# Antibody mutations against a Nitrosopumilus SRPBCC protein

The target was an SRPBCC domain-containing protein from Nitrosopumilus sp., and the site lay mostly on its loops.

Target sequence: MPEILHRIFIEADPETIYKAITTEQGLKSWWTTDVKVEPKEGTISRFGFPGHTTVFHMHIDKLIPNKSVQWTCQGEDDEWKNTKIAFDIKSLENNQSSLTFRHEKWNSTEGYFADCNTTWGHLMVLLKQCAEGKGSEPYFHD

Starting antibody Fv: VH: QVQLQESGPGLVAPSQSLSITCTVSGFSHTHANDNWVRQPPGKGLEWLGMIHYDGSIAYNSALKSRLSISKDNSKSQVFLKMNSLHTDDTARYYCARASASSKVYWGQGTTLTVSS VL: DIVLTQSPASLSASVGETVTITCRASGNIYNRLAWYQQKQGKSPQLLVYYTDSLVDGVPSRFSGSGSGTQYSLKINSLQPEDFGSYYCQHVDRKLHTFGGGTKLEIK

In silico complex, binder last:
């Protein structure tokens, strides 16, 4: 099954990165301002986007503090439904961490797969800037 | 505060073309979807088309041959062009911006009258 | 193309009543349905998107529901400021379609 894969290196500790991808305030800082999240396994996070043709409901499958986050996409979106999003954080030397991002279990590379791949790449750069304290607006904001 | 304002010709003769400009202020980012909607006097809303934040454009299929939507991000403007006007095109024309917030921002609209 | 049939076309109700407006789609629209309110002389205002997601600042007496081809907007405990027209809208990547509207008059 196709997957989107990105890896970035972030001058921040794993806890800072983990908070950026698990808290409502963190997610709103790099991704979208339309977020509702309770960072607890088994809950459903909600992400809204421009045009309102897409509202993602993400089941939080796994939270390992400072190491791993996994979501399964639920709802009625044909291409994202049952796909999985995974973040893996590793501490490195010299006050640096790596973040590996996967968007897995796509049914096809047709449709919006390539567009999402491009957008996720851009979003990973914004996440890096956010976690490094370099301040930026989220990709989707007013 | 996000604000949208439409400006257009007000009165146009049949068979001529319409050009309307939507000027957006208070919004510093281009990752939003911009829509054109019209409302004939005393009637309902009719969607005309949209320019998506990725640059792709969609049009109402019944009007597609007469419509052109474009934007200029450096001026924060969105444009609607409609050719071959009929008296049935008399309406209030709105631009609307769907952003990442839970809100869609609407202009107050500009009235177009198509009459000889 | 998707056609939305909205009913009723007009409705009179008293303050405090509960009203329901329905929107039927000609085919499955996969919850991509929004509700707008338009007060006389004003621009439309989004109330609900994606079937049941309430816009921030909209009173909780408004709620959306539905799936497949059948959707509804419910207004509990109707207030004087709820007077106006209501439109459902199908929102898709290539097509947006409005319903014919429902005029809500409060007595």
């Amino acid at each position: 099954m196709p997957e989107i894969l990105h890896r970035i290196f972030i001058e921040a500790d794993p806890e800072t990165i983990y908070k950026a991808i698990t808290t409502e305030q963190g997610l709103k800082s790099w991704w979208t301002t339309d977020v509702k999240v309770e960072p607890k396994e088994g809950t459903i996070s909600r992400f809204g986007f421009p045009g309102h043709t897409t509202v993602f409901h993400m089941h939080i499958d796994k939270l390992i503090p400072n190491k791993s986050v996994q979501w399964t996409c639920q709802g009625e979106d044909d291409e994202w439904k049952n796909t999985k999003i995974a973040f893996d954080i590793k501490s490195l030397e010299n006050n640096q961490s790596s973040l590996t991002f996967r968007h897995e279990k796509w049914n096809s590379t047709e449709g919006y797969f390539a567009d999402c791949n491009t957008t996720w790449g851009h979003l990973m750069v914004l996440l890096k800037q956010c976690a490094e304290g370099k301040g930026s607006e989220p990709y989707f904001h007013d | 505060q996000v604000q949208l304002q439409e400006s257009g010709p007000g009165l146009v003769a049949p068979s001529q073309s319409l050009s309307i400009t939507c000027t957006v202020s208070g919004f510093s980012h281009t990752h939003a979807n911009d829509n054109w909607v019209r409302q004939p006097p005393g009637k309902g809303l009719e969607w005309l088309g949209m320019i998506h934040y990725d640059g792709s454009i969609a049009y109402n299929s019944a009007l597609k041959s007469r419509l052109s939507i474009s934007k200029d991000n450096s001026k924060s403007q969105v444009f609607l062009k409609m050719n071959s006007l009929h008296t049935d095109d008399t309406a209030r024309y709105y631009c609307a911006r769907a952003s990442a917030s839970s809100k869609v921002y609407w202009g107050q609209g500009t009235t177009l009258t198509v009459s000889s | 193309d998707i056609v939305l049939t909205q009913s009723p076309a007009s409705l009179s109700a008293s303050v405090g009543e509960t009203v329901t407006i329905t929107c039927r789609a000609s085919g499955n629209i996969y919850n991509r349905l929004a509700w707008y309110q338009q007060k006389q002389g004003k621009s439309p205002q989004l109330l609900v998107y994606y079937t049941d997601s309430l816009v921030d600042g909209v009173p909780s007496r408004f709620s959306g529901s539905g799936s497949g081809t059948q959707y509804s907007l419910k207004i509990n405990s109707l207030q004087p400021e709820d007077f106006g027209s209501y439109y459902c809208q199908h929102v898709d990547r290539k097509l947006h379609t409005f319903g014919g509207g429902t005029k809500l008059e409060i007595k």

The site included the target's P50–V55 loop, the acidic stretch E76–D78 and the C-terminal tail, Y139–D142. Numbering is sequential along each chain and follows no antibody scheme. Every structure and outcome here came from computation, not from measurement. Each round mutated the best design so far, called the reference.

## Round 1: heavy S56R

Heavy S56, in CDR-H2, had no stable contact with the target. The predicted binding call for S56R was a gain, and the variant became the reference. The arginine formed a salt bridge with target D115, probably supplying the reach and charge that serine lacked.

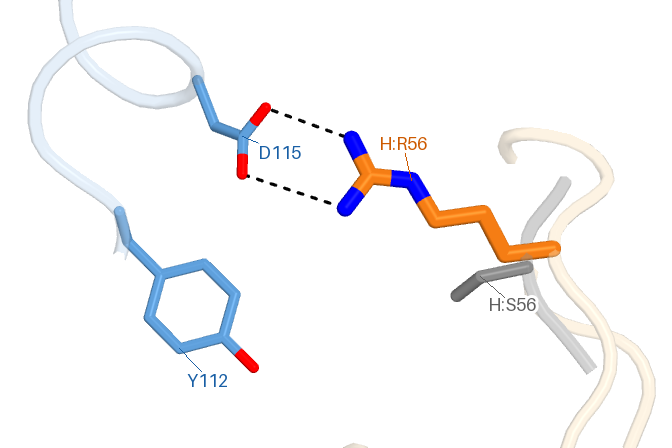
Heavy S56R near target Y112 and D115, with the old side chain gray, the new one orange and target residues blue. Each close-up shows one of several predicted models, with close polar atoms joined by dashes; the description keeps to bonds found in a majority of the models.

## Round 2: light V91Y

Light V91, in CDR-L3, rested against target T53. With V91Y applied, predicted binding was reduced, so valine stayed. The tyrosine reached target H52 as well as T53, but contacts with target P50, E76 and D142 disappeared elsewhere. The larger ring may have shifted how the antibody sat.

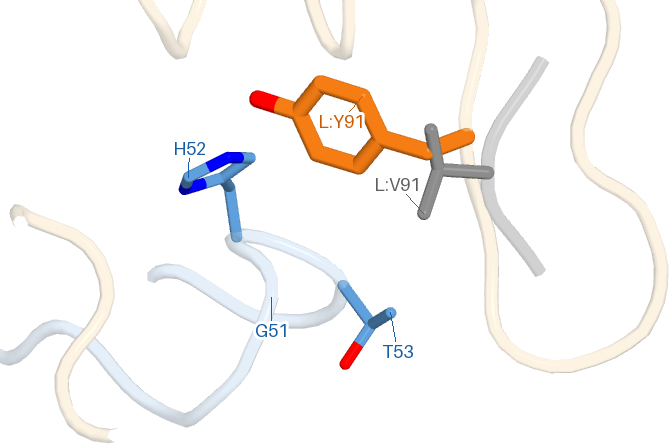
Light V91Y beside target G51, H52 and T53.

## Round 3: heavy H31K + heavy Y53W

Heavy H31, in CDR-H1, touched target Y139 and hydrogen-bonded to its backbone. Heavy Y53, in CDR-H2, lay against target P50 and F140. Here the pair raised predicted binding, and both mutations were kept.

The lysine gave up that hydrogen bond but touched target Y139 and F140, while the tryptophan covered target P50, Y139 and F140. Broader packing on this ring-rich patch probably helped, though neither mutation was tested alone.

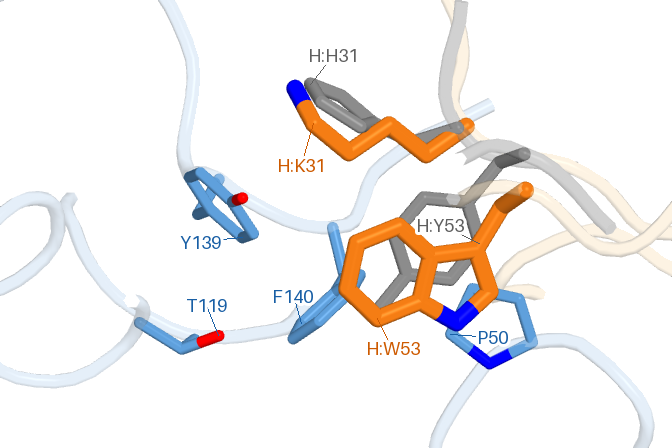
Heavy H31K + heavy Y53W with target P50, Y139 and F140.

## Round 4: light Y50S

Light Y50, in CDR-L2, lay across target T54, V55 and H57. The computed binding call for Y50S was a loss, and the reference stood. Serine only grazed target R46, H52 and V55, suggesting that this surface needed a larger side chain to cover it.

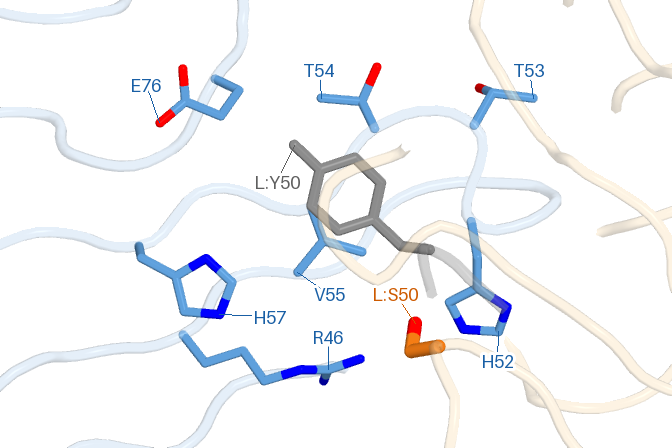
Light Y50S among target residues including T54, V55 and H57.

## Round 5: heavy H29V + light N31L

Heavy H29, in CDR-H1, hydrogen-bonded through its backbone to target H141, and light N31, in CDR-L1, touched target E76. With both mutations applied, predicted binding was about the same, and neither was kept. Valine made only marginal contact with target H141, while leucine still met target E76. Neither original side chain appeared essential.

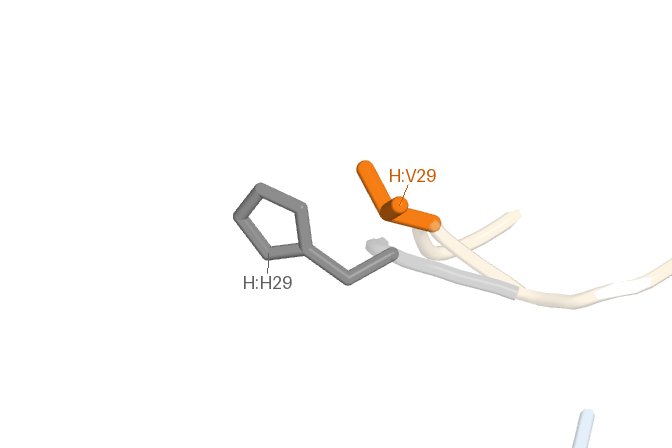
Heavy H29V, with no target residue close enough to draw.

## Round 6: heavy S101A + light D92L

Heavy S101, in CDR-H3, hydrogen-bonded through its backbone to target H52 and D142, and through its hydroxyl to D142. Light D92, in CDR-L3, brushed target T53. Here the pair kept modelled binding roughly steady and was not adopted.

The alanine's backbone bonded to target D34, F49 and H52, and the residue touched target G48. The leucine found no lasting partner. The new bonds may have offset those lost with target D142.

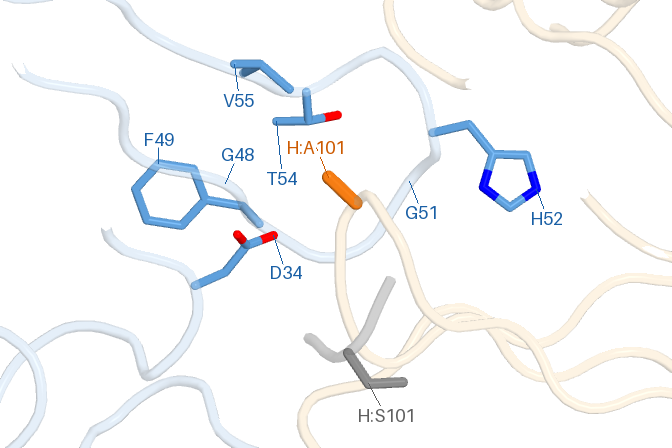
Heavy S101A near target D34, G48, F49 and H52, with the old binder laid onto the new pose.

## Round 7: heavy S99V + light Y49V

Heavy S99, in CDR-H3, hydrogen-bonded to target D142. Light Y49, a framework residue, bonded to target D34 and leaned on target H52 and V55. The predicted binding call for the pair was a large loss, and it was dropped.

The variant could not be placed reliably on the target, so its contacts were unknown. Losing either hydroxyl or the aromatic ring could have been responsible.

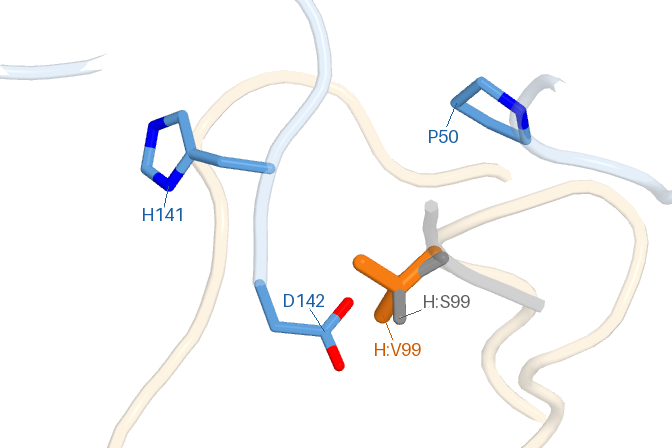
Heavy S99V laid onto the earlier design's pose, near target P50, H141 and D142.

## Round 8: heavy S99D + light Y50F

Heavy S99 bonded to target D142, and light Y50 covered target T54, V55 and H57. With these mutations applied, predicted binding was sharply reduced, and the reference stood.

Phenylalanine still lay against target T53–V55, while aspartate traded the D142 bond for a backbone bond with target G51. Repulsion from the target's acidic C-terminus was a plausible cause, although the missing tyrosine hydroxyl could also have mattered.

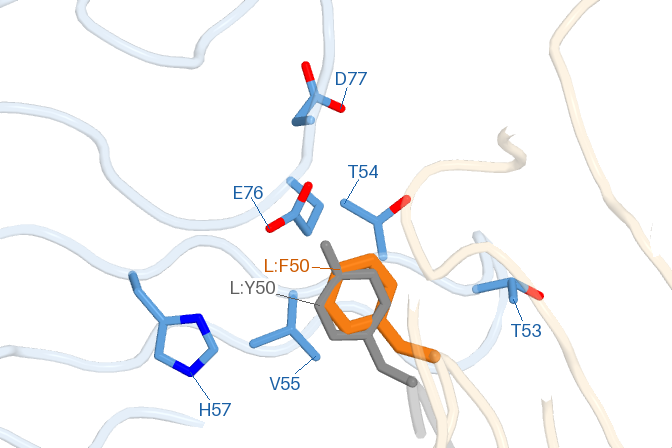
Light Y50F near target T53, T54, V55 and H57.

## Round 9: heavy N33V + heavy S101N

Heavy N33, in CDR-H1, touched target G51, and heavy S101 bonded to target H52 and D142. Here the pair left predicted binding about level and was not kept. Valine retained the G51 contact and asparagine bonded to both of serine's partners, so each seemed an adequate stand-in.

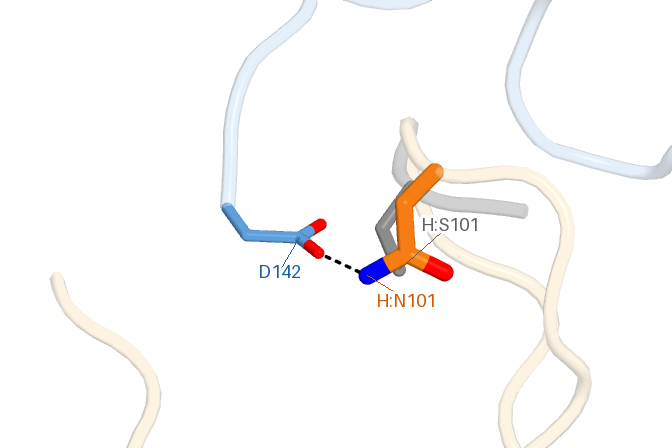
Heavy S101N beside target D142.

## Round 10: heavy F27L + light S53Y

Heavy F27, in CDR-H1, touched target D142, and light S53, in CDR-L2, hydrogen-bonded to target R46. The computed binding call was essentially no change, and the reference stayed.

Leucine preserved the D142 contact. Tyrosine spread over target R46, V55 and H57 and hydrogen-bonded to H57. The contacts did not explain why this extra coverage brought no gain.

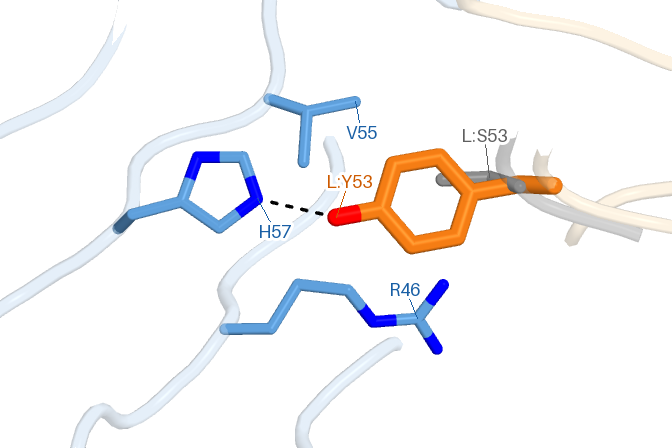
Light S53Y with target R46, V55 and H57.

## Round 11: light D92S

Light D92 only skimmed target T53. With D92S applied, modelled binding was maintained, and the mutation was set aside. Serine's contact was just as faint, suggesting that the charge here contributed little.

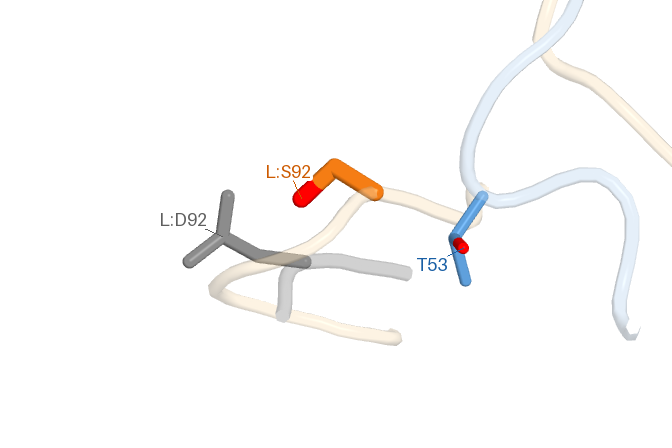
Light D92S beside target T53.

## Round 12: light S53D + light R93F

Light S53 bonded to target R46, and light R93, in CDR-L3, rested on target Y112. Here the pair raised predicted binding, and both mutations entered the reference.

Aspartate formed a salt bridge with target R46, and phenylalanine contacted target T53, T54 and Y112. Light Y30 also gained contact with target D78, and light R32 formed a salt bridge with it. Both charge pairing and wider nonpolar packing could have contributed.

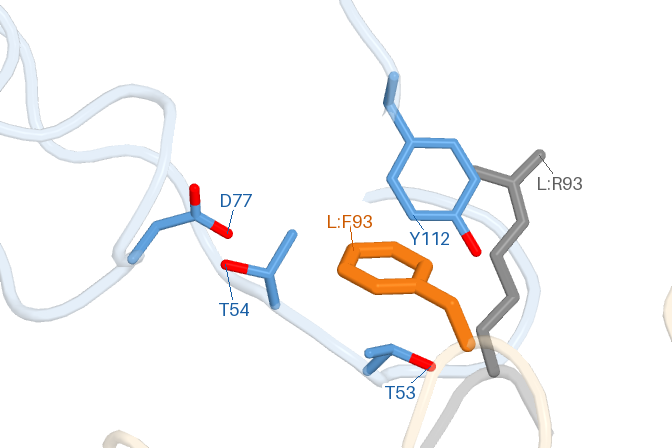
Light R93F with target T53, T54, D77 and Y112.

## Round 13: heavy H52Q + light F93R

Heavy H52, in CDR-H2, had no consistent target contact, while light F93 touched target T53, T54 and Y112. The predicted binding call for the pair was a loss, and neither mutation was kept.

Glutamine scarcely reached target T53. The restored arginine formed a salt bridge with target D77 but lost target T54. Aromatic packing may have been worth more than that charge pair, though the glutamine's share was unknown.

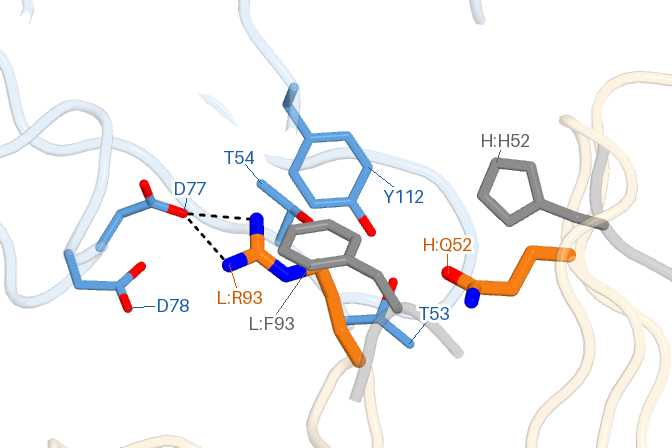
Heavy H52Q + light F93R with target T53, T54, D77, D78 and Y112.

## Round 14: heavy S101K + light D92I

The backbone of heavy S101 bonded to target H52 and D142, and light D92 grazed target T53. With both mutations applied, computed binding was reduced, and the reference stood.

Lysine lost those bonds and lay against target T33 and D34, near the like charge of target K28. Isoleucine remained peripheral, and heavy R56 lost its salt bridge. The long lysine may have disturbed the fit of CDR-H3.

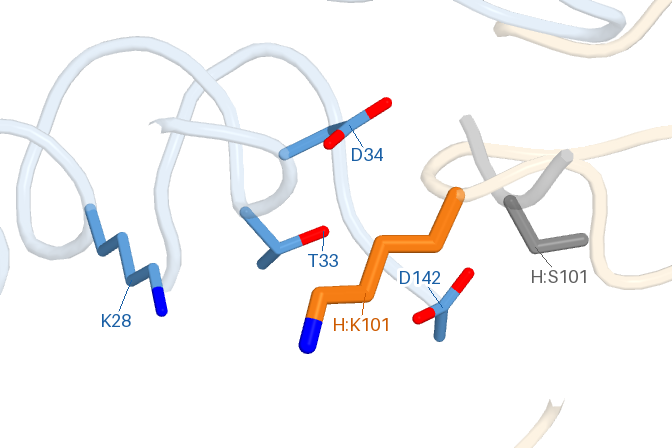
Heavy S101K with target K28, T33, D34 and D142.

## Round 15: heavy S101K

Heavy S101, whose backbone bridged target H52 and D142, was now mutated alone. Here S101K lowered predicted binding and was discarded.

Lysine touched target D142 and kept the backbone bond to it, but formed no salt bridge and lost the bond to target H52. Alanine and asparagine had both preserved that H52 bond, so lysine was probably too long for the position.

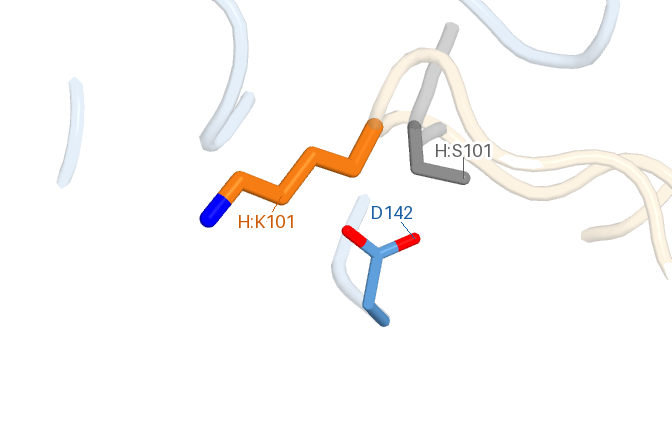
Heavy S101K beside target D142.

## Round 16: heavy S99E + light F93R

Heavy S99 bonded to target D142, and light F93 covered target T53, T54 and Y112. The modelled binding call for the pair was a loss, and the reference was retained.

Glutamate made a backbone bond with target G51 but brought its charge close to target D142. Arginine touched only target Y112. Repulsion, reduced packing or both probably accounted for the loss.

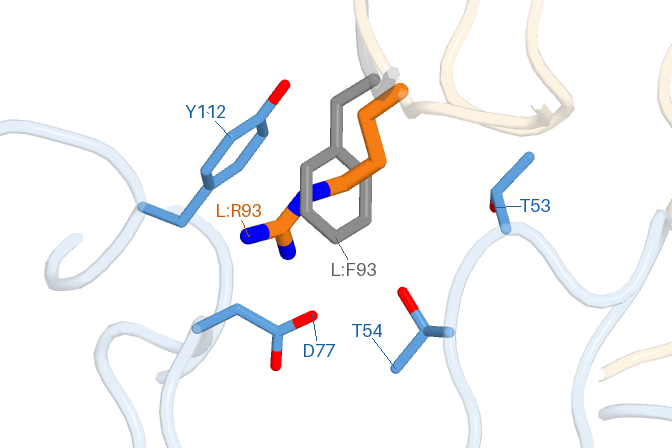
Light F93R near target T53, T54, D77 and Y112.

## The final design and what the target favored

The best design came from round 12 and carried heavy H31K + heavy Y53W + heavy S56R + light S53D + light R93F. Its predicted binding was far better than that of the starting design, and its interface was modelled with confidence.

Final sequence: VH: QVQLQESGPGLVAPSQSLSITCTVSGFSHTKANDNWVRQPPGKGLEWLGMIHWDGRIAYNSALKSRLSISKDNSKSQVFLKMNSLHTDDTARYYCARASASSKVYWGQGTTLTVSS VL: DIVLTQSPASLSASVGETVTITCRASGNIYNRLAWYQQKQGKSPQLLVYYTDDLVDGVPSRFSGSGSGTQYSLKINSLQPEDFGSYYCQHVDFKLHTFGGGTKLEIK

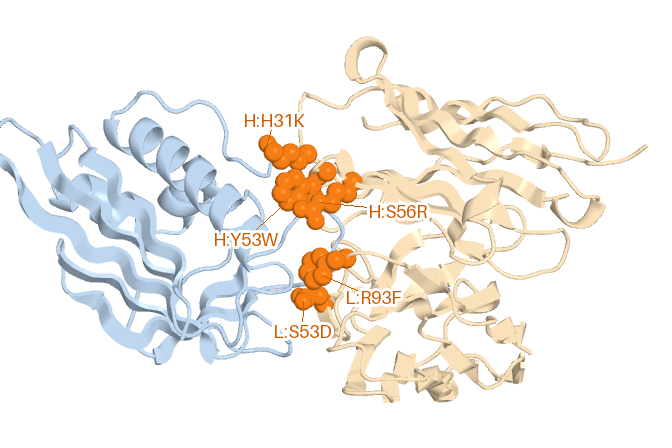
The whole final complex, with the target pale blue, the binder pale orange and side chains that differ from the start as orange spheres.

The predictions favored complementary charges: arginine at heavy 56 facing target D115, the only gain traced to a single mutation, and aspartate at light 53 facing target R46. They also favored broad packing, with heavy K31 and W53 on target Y139 and F140, light F93 on target T53, T54 and Y112, and light Y49 and Y50 around target V55. Of these packing residues, only light Y50 was tested alone.

In CDR-H3, the predictions favored compact residues that preserved hydrogen bonds to the target's H52 loop and tail. Heavy 101 tolerated alanine or asparagine in place of serine, but not lysine. Heavy 99 appeared best left as serine, since every variant with valine or an acid there lost predicted binding, although each carried a second mutation.

The predictions argued against tyrosine at light 91, serine at light 50 and, less directly, a return to arginine at light 93. The substitutions tried at heavy 27, 29 and 33 and at light 31 and 92 offered no predicted gain.